A nanobody against the N-terminal domain of SS18

The target is an SS18 N-terminal domain-containing protein from Percomorphaceae, a large group of fishes; the sequence may be one domain of it. SS18 is best known as a subunit of BAF-type chromatin-remodelling complexes. The binder is a nanobody, and both chains are numbered sequentially from their first residue.

Target sequence: MSVAFPSARPRTKGEVTPQSIQKMLDENHHLIQCIMDYQSKGKTAECTQYQQILHRNLVYLATIADSNQNMQSPPSHPSPTHTS

Starting nanobody sequence: QVQLQESGGGLVQAGGSLRLSCAASGRTFSTQAMGWFRQAPGKEREFVAAILFVLDTTKYVDSVKGRFTISRDNSKNTVYLEMNSLKPEDTAVYYCGAGLIATIRLDRRDLYDYWGQGTQVTVSS

A model of the two together, with the target as the first chain:
């Protein structure tokens, strides 16, 4: 049995799944289409609002990527359970 | 991980008011939106209202516009639903949802990643 940790510290075990990332990417794609449509219609204020929404999603994705890098090449990573 | 706790449900007479609260805890992932859905007996869970935290954009289903107001507490990750002029048709279990995706499509149930257990609202005539 490994050490009993009283520490509730490790939150690095993210709940991010391939499905949740795919939904986020699909939503970003939709936002980009909306932005392009508003740009073509000259609706600058709506375009700016949607860009702010898209930016928030991109910040979140970058946070996920940084967390994975900070957990970084964990040697235990590779193996076993990624059968689809 | 995000956990959601609803409160404020209950029994009220038609025309009355209730205020629902949904407190989010856990900060592993940034929450971008929170919303309310409801499920009446024999019906599918339907969208009621939601707020996107960037820009504080709100959306309502047409049947509650003018009667319900969604708001949030900036410091506590708590979202409120003020329900006024309640009708028997509003009787349902109200569920709070939280999504990690910023979106204008706030009424899409599949974009909410975490759910509370629900709070019963009963409006008697």
């Amino acid at each position: 049995m490994s050490v009993a940790f009283p520490s509730a510290r490790p939150r690095t075990k993210g709940e991010v799944t391939p499905q949740s990332i795919q939904k986020m990417l699909d939503e970003n794609h939709h936002l980009i289409q909306c932005i392009m449509d508003y740009q073509s219609k000259g609706k600058t204020a709506e375009c700016t609002q949607y860009q702010q929404i898209l930016h928030r999603n991109l910040v979140y994705l970058a946070t996920i990527a940084d967390s994975n890098q900070n957990m970084q090449s964990p040697p235990s990573h590779p193996s076993p359970t990624h059968t689809s | 991980q995000v956990q959601l706790q609803e409160s404020g449900g209950g029994l009220v007479q038609a025309g009355g008011s209730l205020r629902l609260s949904c407190a989010a805890s856990g900060r592993t992932f940034s929450t971008q939106a929170m919303g309310w859905f409801r499920q009446a007996p024999g019906k599918e869970r339907e969208f009621v209202a939601a707020i996107l935290f960037v820009l504080d954009t709100t959306k309502y289903v047409d049947s509650v516009k003018g009667r319900f107001t969604i708001s949030r507490d900036n410091s506590k990750n708590t979202v409120y639903l003020e329900m006024n002029s309640l009708k028997p048709e509003d009787t349902a279990v109200y569920y709070c949802g939280a999504g990690l995706i910023a979106t204008i499509r706030l009424d899409r149930r599949d974009l909410y990643d975490y759910w509370g257990q629900g709070t019963q609202v009963t409006v008697s005539s």

The site on the target is mostly helical. One stretch offers K23, M24, E27, H30 and L31; another offers Q49, Y50, Q52, I53, R56, N57 and Y60; a loop around R11 to G14 lies nearby. It is a mixed surface, with greasy patches beside charged groups. In the starting model, the binder's CDR2 residues L52 and V54 rest against target I53, and L55 against Q49. In its CDR3, I101 covers K23, M24 and E27, while R105 forms a salt bridge with E27.

Everything below, structures and outcomes alike, is a structure prediction model's opinion of the interface; nothing was measured at the bench.

1. The first mutant carries one CDR3 change, T103→I. Introducing T103→I into the binder is predicted to leave its affinity for the target about unchanged, so the starting design remains the template. In the template, binder T103 hydrogen-bonds to target E27 and packs against it; I103 keeps only a marginal contact there. The binding pose shifts as well: binder L100 now reaches M24 and I101 reaches N57 and Y60, while I101 loses K23, A102 loses R56 and I104 loses Y50. Isoleucine cannot replace the side-chain hydrogen bond, but the new greasy contacts may compensate.

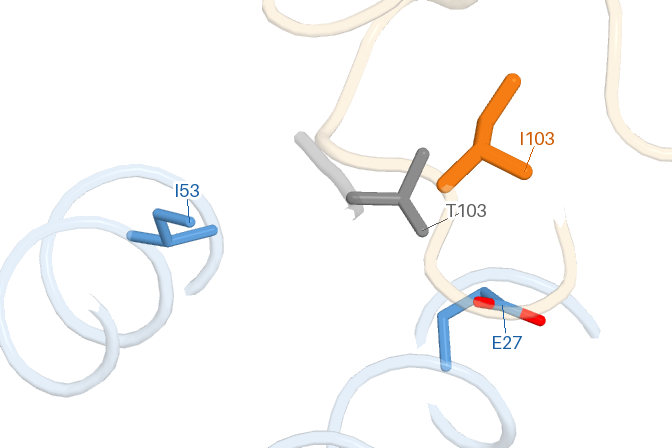
The T103→I change in close-up, with the old side chain in gray, the new one in orange and target residues E27 and I53 in blue. Dashes in these pictures mark polar contacts in a single prediction; only those that persist from model to model count as bonds in the text.

2. The next mutant combines two CDR3 changes, L100→T + R105→L. The thing to know about L100→T + R105→L is that the pair is predicted to weaken the interaction with the target, and the template stays as it was. Binder L100 has only a slight contact with target Y60, whereas R105 makes a salt bridge with E27 and packs on H30. The model does not place the mutant reliably, so its new contacts cannot be read. Leucine has no charge to offer E27, which may be part of the cost, but the two changes are not separated here.

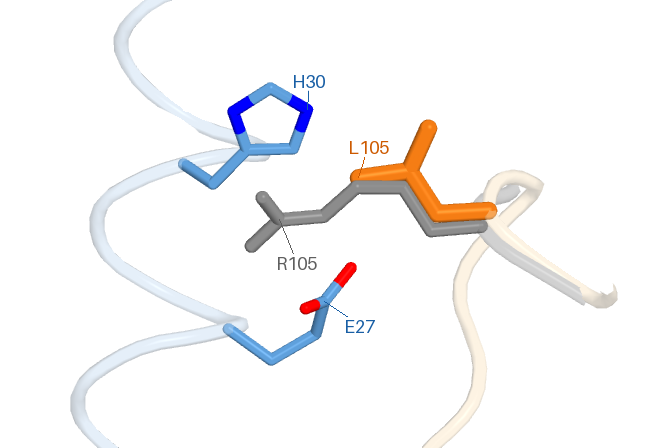
The R105→L change from this pair, laid onto the earlier design's pose, with target residues E27 and H30.

3. This mutant pairs R105→L + D110→L, both in CDR3. From what the model says, R105→L + D110→L likely diminishes binding, and the template is kept. Binder R105 holds E27 and H30 on the target, as before, and the backbone of D110 hydrogen-bonds to target K23. Again the mutant has no dependable pose. The changes swap two charged side chains for greasy ones beside charged target residues, a plausible reason for the loss, though the share owed to each is unknown.

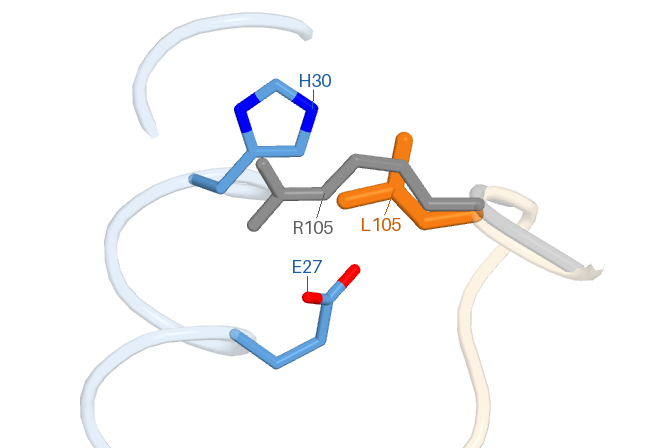
The R105→L change from this pair, laid onto the earlier design's pose, with target residues E27 and H30.

4. Here the change is in CDR1, Q32→W. The Q32→W variant probably binds less strongly, by the model's estimate, and the template does not move. In the template, binder Q32 packs against target R56. The model is unsure where the mutant sits, so what W32 would touch is unknown. Tryptophan is much larger than glutamine, and its bulk may be hard to accommodate beside R56.

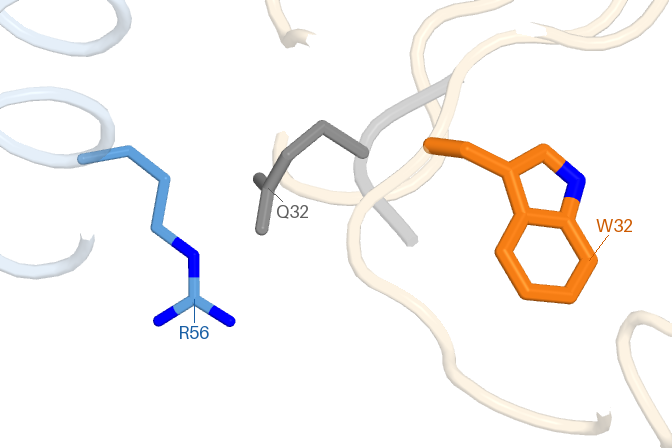
The Q32→W change in close-up, with target residue R56.

5. The fifth mutant has a single change in CDR3, R105→Y. Introducing R105→Y into the binder is predicted to decrease its affinity for the target, so the template is unchanged. This time position 105 is tested alone. The template's arginine forms a salt bridge with target E27 and packs on H30; the mutant's pose is too uncertain to show what Y105 does instead. Tyrosine is large and aromatic but carries no positive charge, so the likeliest loss is the charge pairing with E27.

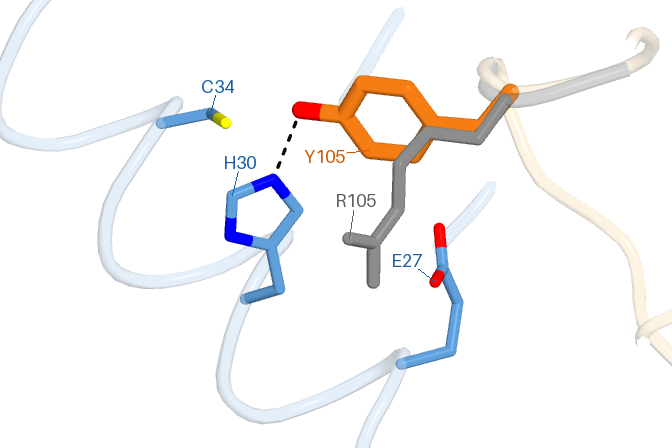
The R105→Y change in close-up, with target residues E27, H30 and C34.

6. Near the start of CDR3, the change is L100→P. The thing to know about L100→P is that it is predicted to strengthen the interaction with the target, and this mutant becomes the new template. The side chain itself does little: L100 only grazes target Y60, and P100 makes similarly light contact with M24, N57 and Y60. The gains appear elsewhere, where binder S30 packs on Y60 and D113 forms a salt bridge with K23. Proline is more rigid than leucine, which may help the loop hold a favorable shape.

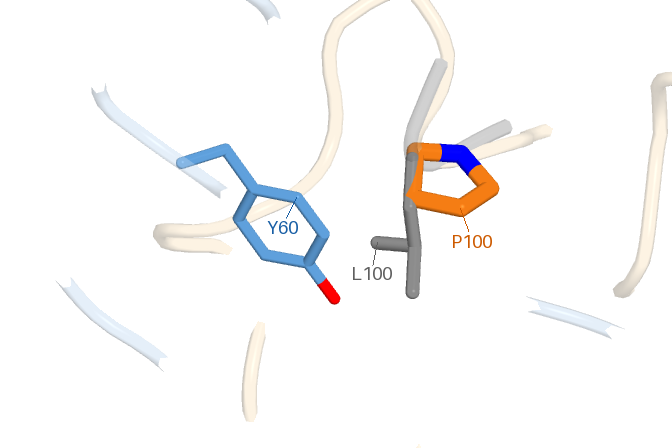
The L100→P change in close-up, with target residue Y60.

7. Working from the P100 template, the next mutant has one CDR2 change, L52→W. From what the model says, L52→W likely diminishes binding, and by a large margin; the template stays. Binder L52 packs on target I53, a compact greasy pairing. The mutant gets no trustworthy pose. Tryptophan is also greasy, so lost hydrophobicity is a poor explanation; its much greater size is a better one.

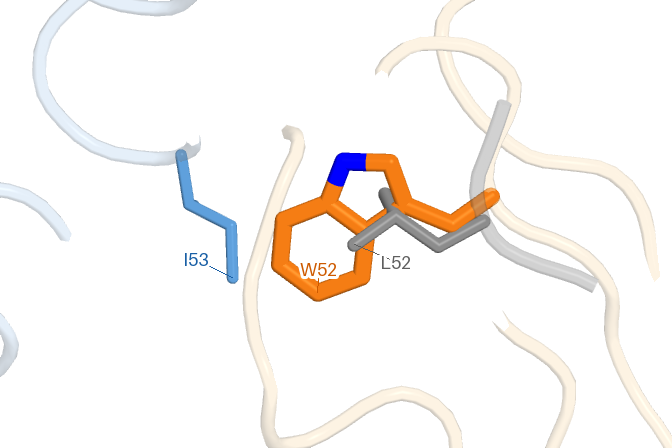
The L52→W change in close-up, with target residue I53.

8. This mutant reverses a charge in CDR1, R27→E. The R27→E variant probably binds about as strongly, according to the prediction, and is not carried forward. In the template, binder R27 only brushes the target loop at G14 and E15, and E27 of the binder makes no lasting contact. With so little interaction to lose, even a swap from positive to negative may matter little.

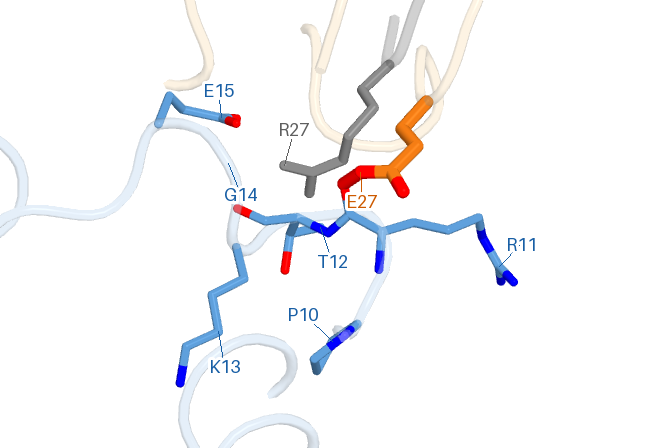
The R27→E change in close-up, with target residues P10, R11, T12, K13, G14 and E15.

9. Two prolines enter together, L52→P in CDR2 and I101→P in CDR3. Introducing L52→P + I101→P into the binder is predicted to decrease its affinity for the target greatly, and the template is retained. Binder L52 packs on target I53, and I101 covers K23, M24 and E27. No reliable pose emerges for the mutant. Proline is smaller than either residue it replaces, so both greasy contacts may be poorly filled, but the pair does not show which change costs more.

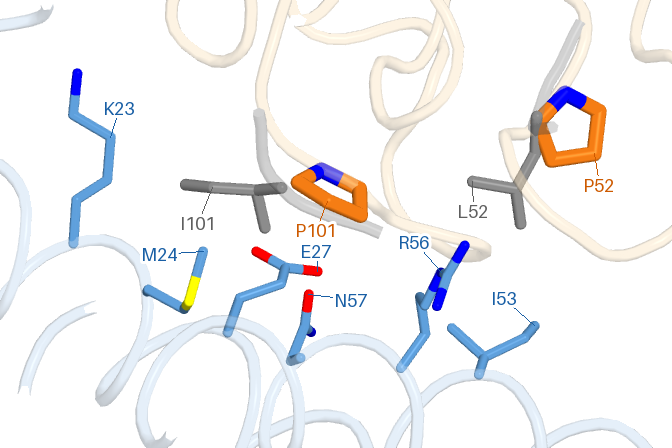
The L52→P and I101→P changes, laid onto the earlier design's pose, with target residues K23, M24, E27, I53, R56 and N57.

10. The next mutant makes two conservative changes, R27→K + L55→I. The thing to know about R27→K + L55→I is that the pair is predicted to leave the interaction with the target about as it was, so the template remains. Binder K27 has no steady contact. I55 keeps L55's packing on target Q49 and Q52 and adds I53. The backbones of binder S30 and P100 gain hydrogen bonds to R56, but A102 loses its packing on R56 and D113 its salt bridge with K23. These gains and losses may roughly cancel.

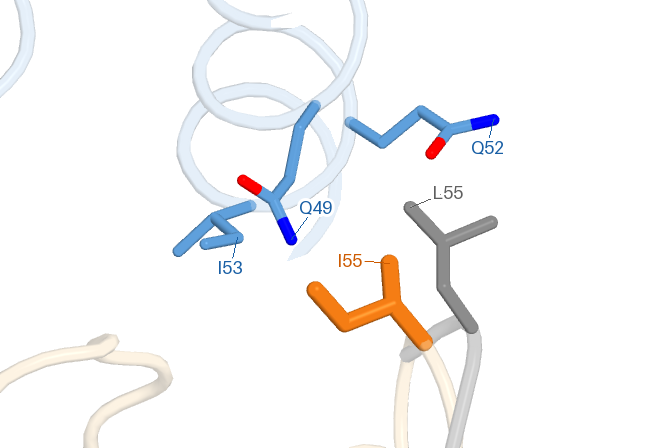
The L55→I change in close-up, with target residues Q49, Q52 and I53.

11. This mutant joins a CDR1 change to a CDR3 one, T31→I + I104→P. From what the model says, T31→I + I104→P likely enhances binding, by a large margin, and the double mutant becomes the template. Binder position 31 has no steady target contact before or after. At 104, isoleucine packs on target H30 and Y50, while proline packs on L31, Y50 and I53. That more hydrophobic set of neighbors may suit proline's greasy ring, but the pair was not split, so T31→I may also contribute.

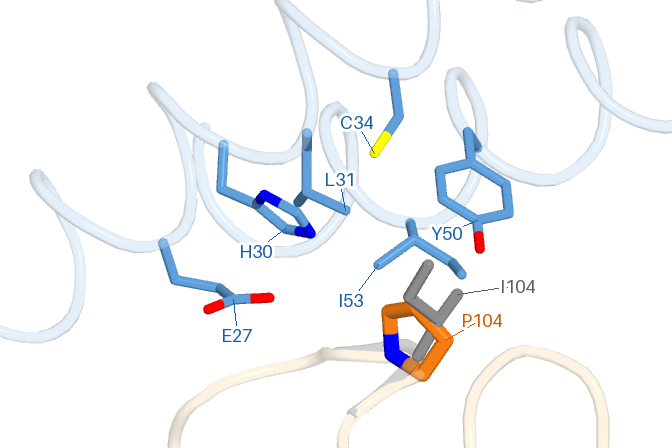
The I104→P change in close-up, with target residues E27, H30, L31, C34, Y50 and I53.

12. Two larger side chains go into CDR3 together, T103→R + L111→Y. The T103→R + L111→Y variant probably binds far less strongly, in the model's view, and the template holds. Binder T103 hydrogen-bonds to and packs on target E27, while L111 packs on K23. The mutant's placement is unreliable. Arginine could in principle pair with E27, so charge offers no simple explanation; added bulk at one or both positions is a likelier one.

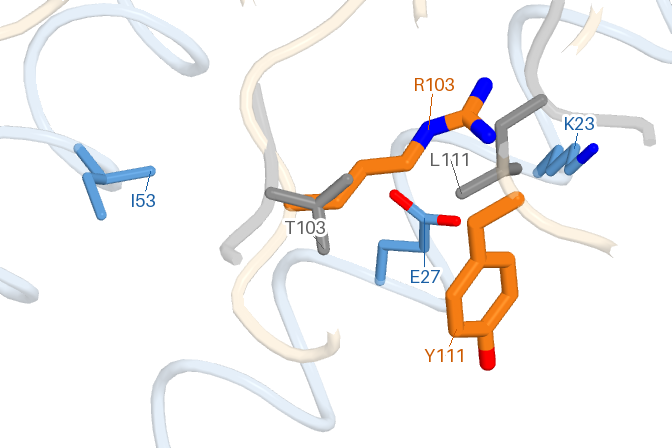
The T103→R and L111→Y changes in close-up, with target residues K23, E27 and I53.

13. The next mutant combines V54→I in CDR2 with I101→N in CDR3. Introducing V54→I + I101→N into the binder is predicted to decrease its affinity for the target sharply, leaving the template in place. Binder V54 packs on target I53 and R56, and I101 on K23, M24 and E27. The model finds no pose it can stand behind. V54→I is a mild change in size, whereas asparagine puts a polar group where a greasy one met M24, so I101→N is the likelier culprit, though this is not isolated.

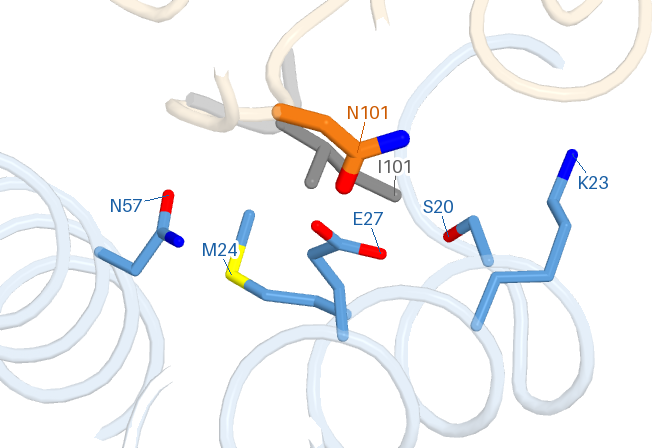
The I101→N change, laid onto the earlier design's pose, with target residues S20, K23, M24, E27 and N57.

14. A single CDR3 change follows, L111→I. The thing to know about L111→I is that it is predicted to strengthen the interaction with the target, and the mutant becomes the template. The contacts do not explain why. Binder L111 packs on target K23, yet I111 has no steady contact, and binder Q32 also loses a hydrogen bond to R56. Any benefit must come from something the contact picture does not show.

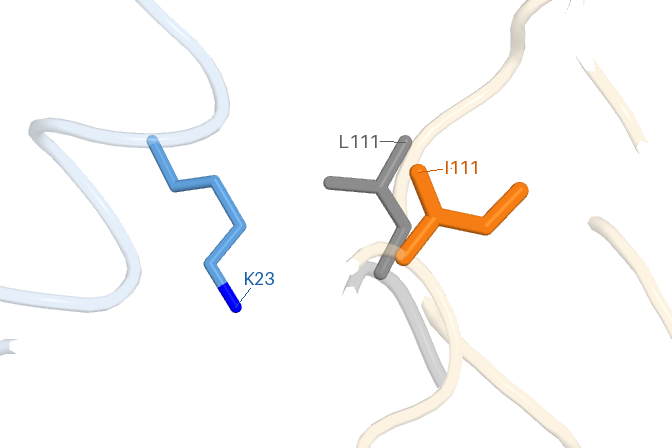
The L111→I change in close-up, with target residue K23.

15. Position 105 is tested again, now with R105→K. From what the model says, R105→K likely diminishes binding, so the template is not replaced. Unlike leucine or tyrosine, lysine keeps the positive charge, and K105 retains both the salt bridge with target E27 and the packing on H30. What disappears is the hydrogen bond that R105 makes to H30, which may account for the loss.

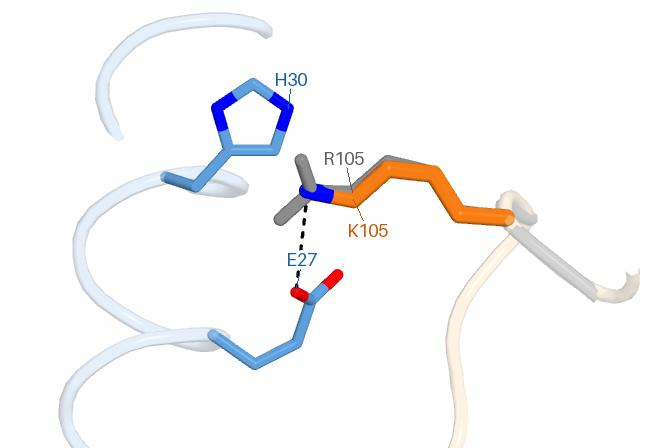
The R105→K change in close-up, with target residues E27 and H30.

16. This mutant has one small CDR3 change, A102→S. The A102→S variant probably binds about as strongly, by prediction, and the template stands. Binder S102 keeps the packing on target R56 and the backbone hydrogen bond to N57, and its side chain adds a hydrogen bond to the backbone of I53. Binder V54 gains packing on Q52, while L55 loses I53. The added polar contact may be offset by that loss.

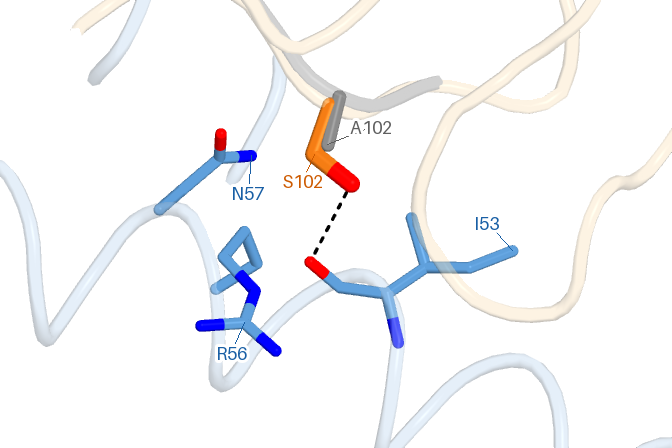
The A102→S change in close-up, with target residues I53, R56 and N57.

The best design overall is therefore the template from trial 14, carrying T31→I, L100→P, I104→P and L111→I. It is predicted to bind far better than the starting nanobody.

Final nanobody sequence: QVQLQESGGGLVQAGGSLRLSCAASGRTFSIQAMGWFRQAPGKEREFVAAILFVLDTTKYVDSVKGRFTISRDNSKNTVYLEMNSLKPEDTAVYYCGAGPIATPRLDRRDIYDYWGQGTQVTVSS

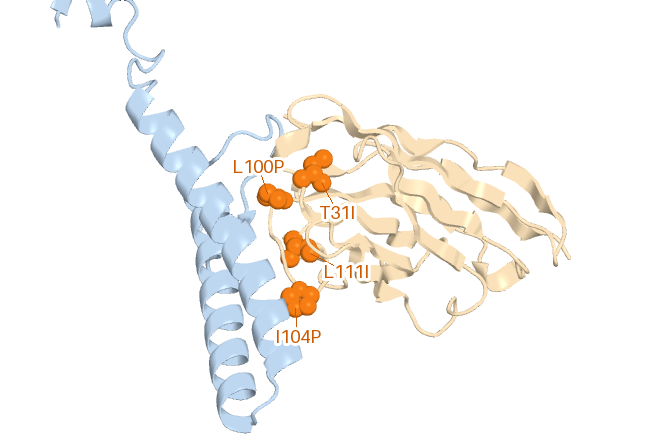
The whole final complex, with the target in pale blue, the binder in pale orange and the side chains that differ from the start as orange spheres.

What this target wants, as far as the predictions go, is a greasy core framed by well-placed charges. Target E27 favors an arginine at binder position 105: leucine (tested only in pairs), tyrosine and lysine all fare worse, and the lysine result suggests that positive charge alone is not enough. In the final model, binder R108 also forms a salt bridge with E27, and D113 does so with R11 and K23.

Target I53 favors a compact greasy residue at binder position 52; tryptophan there is strongly disfavored. Binder I101 sits over K23, M24 and E27, and both mutants that replace it fare far worse, though each carried a second change. Leucine or isoleucine seems acceptable at 55, judging from a paired test. At 32, beside R56, glutamine is preferred to tryptophan.

Proline is favored at 100, and at 104 it belongs to a strongly favored pair with I31. It is no general remedy, since prolines at 52 and 101 together do badly. Isoleucine is favored at 111 for reasons the contacts leave open. Positions 27, 102 and 103 tolerate some substitutions, but a tolerant position is not a free one: T103→R was part of a pair that failed badly. The predictions therefore favor keeping R105, L52 and I101, and avoiding oversized side chains where the binder already fits closely.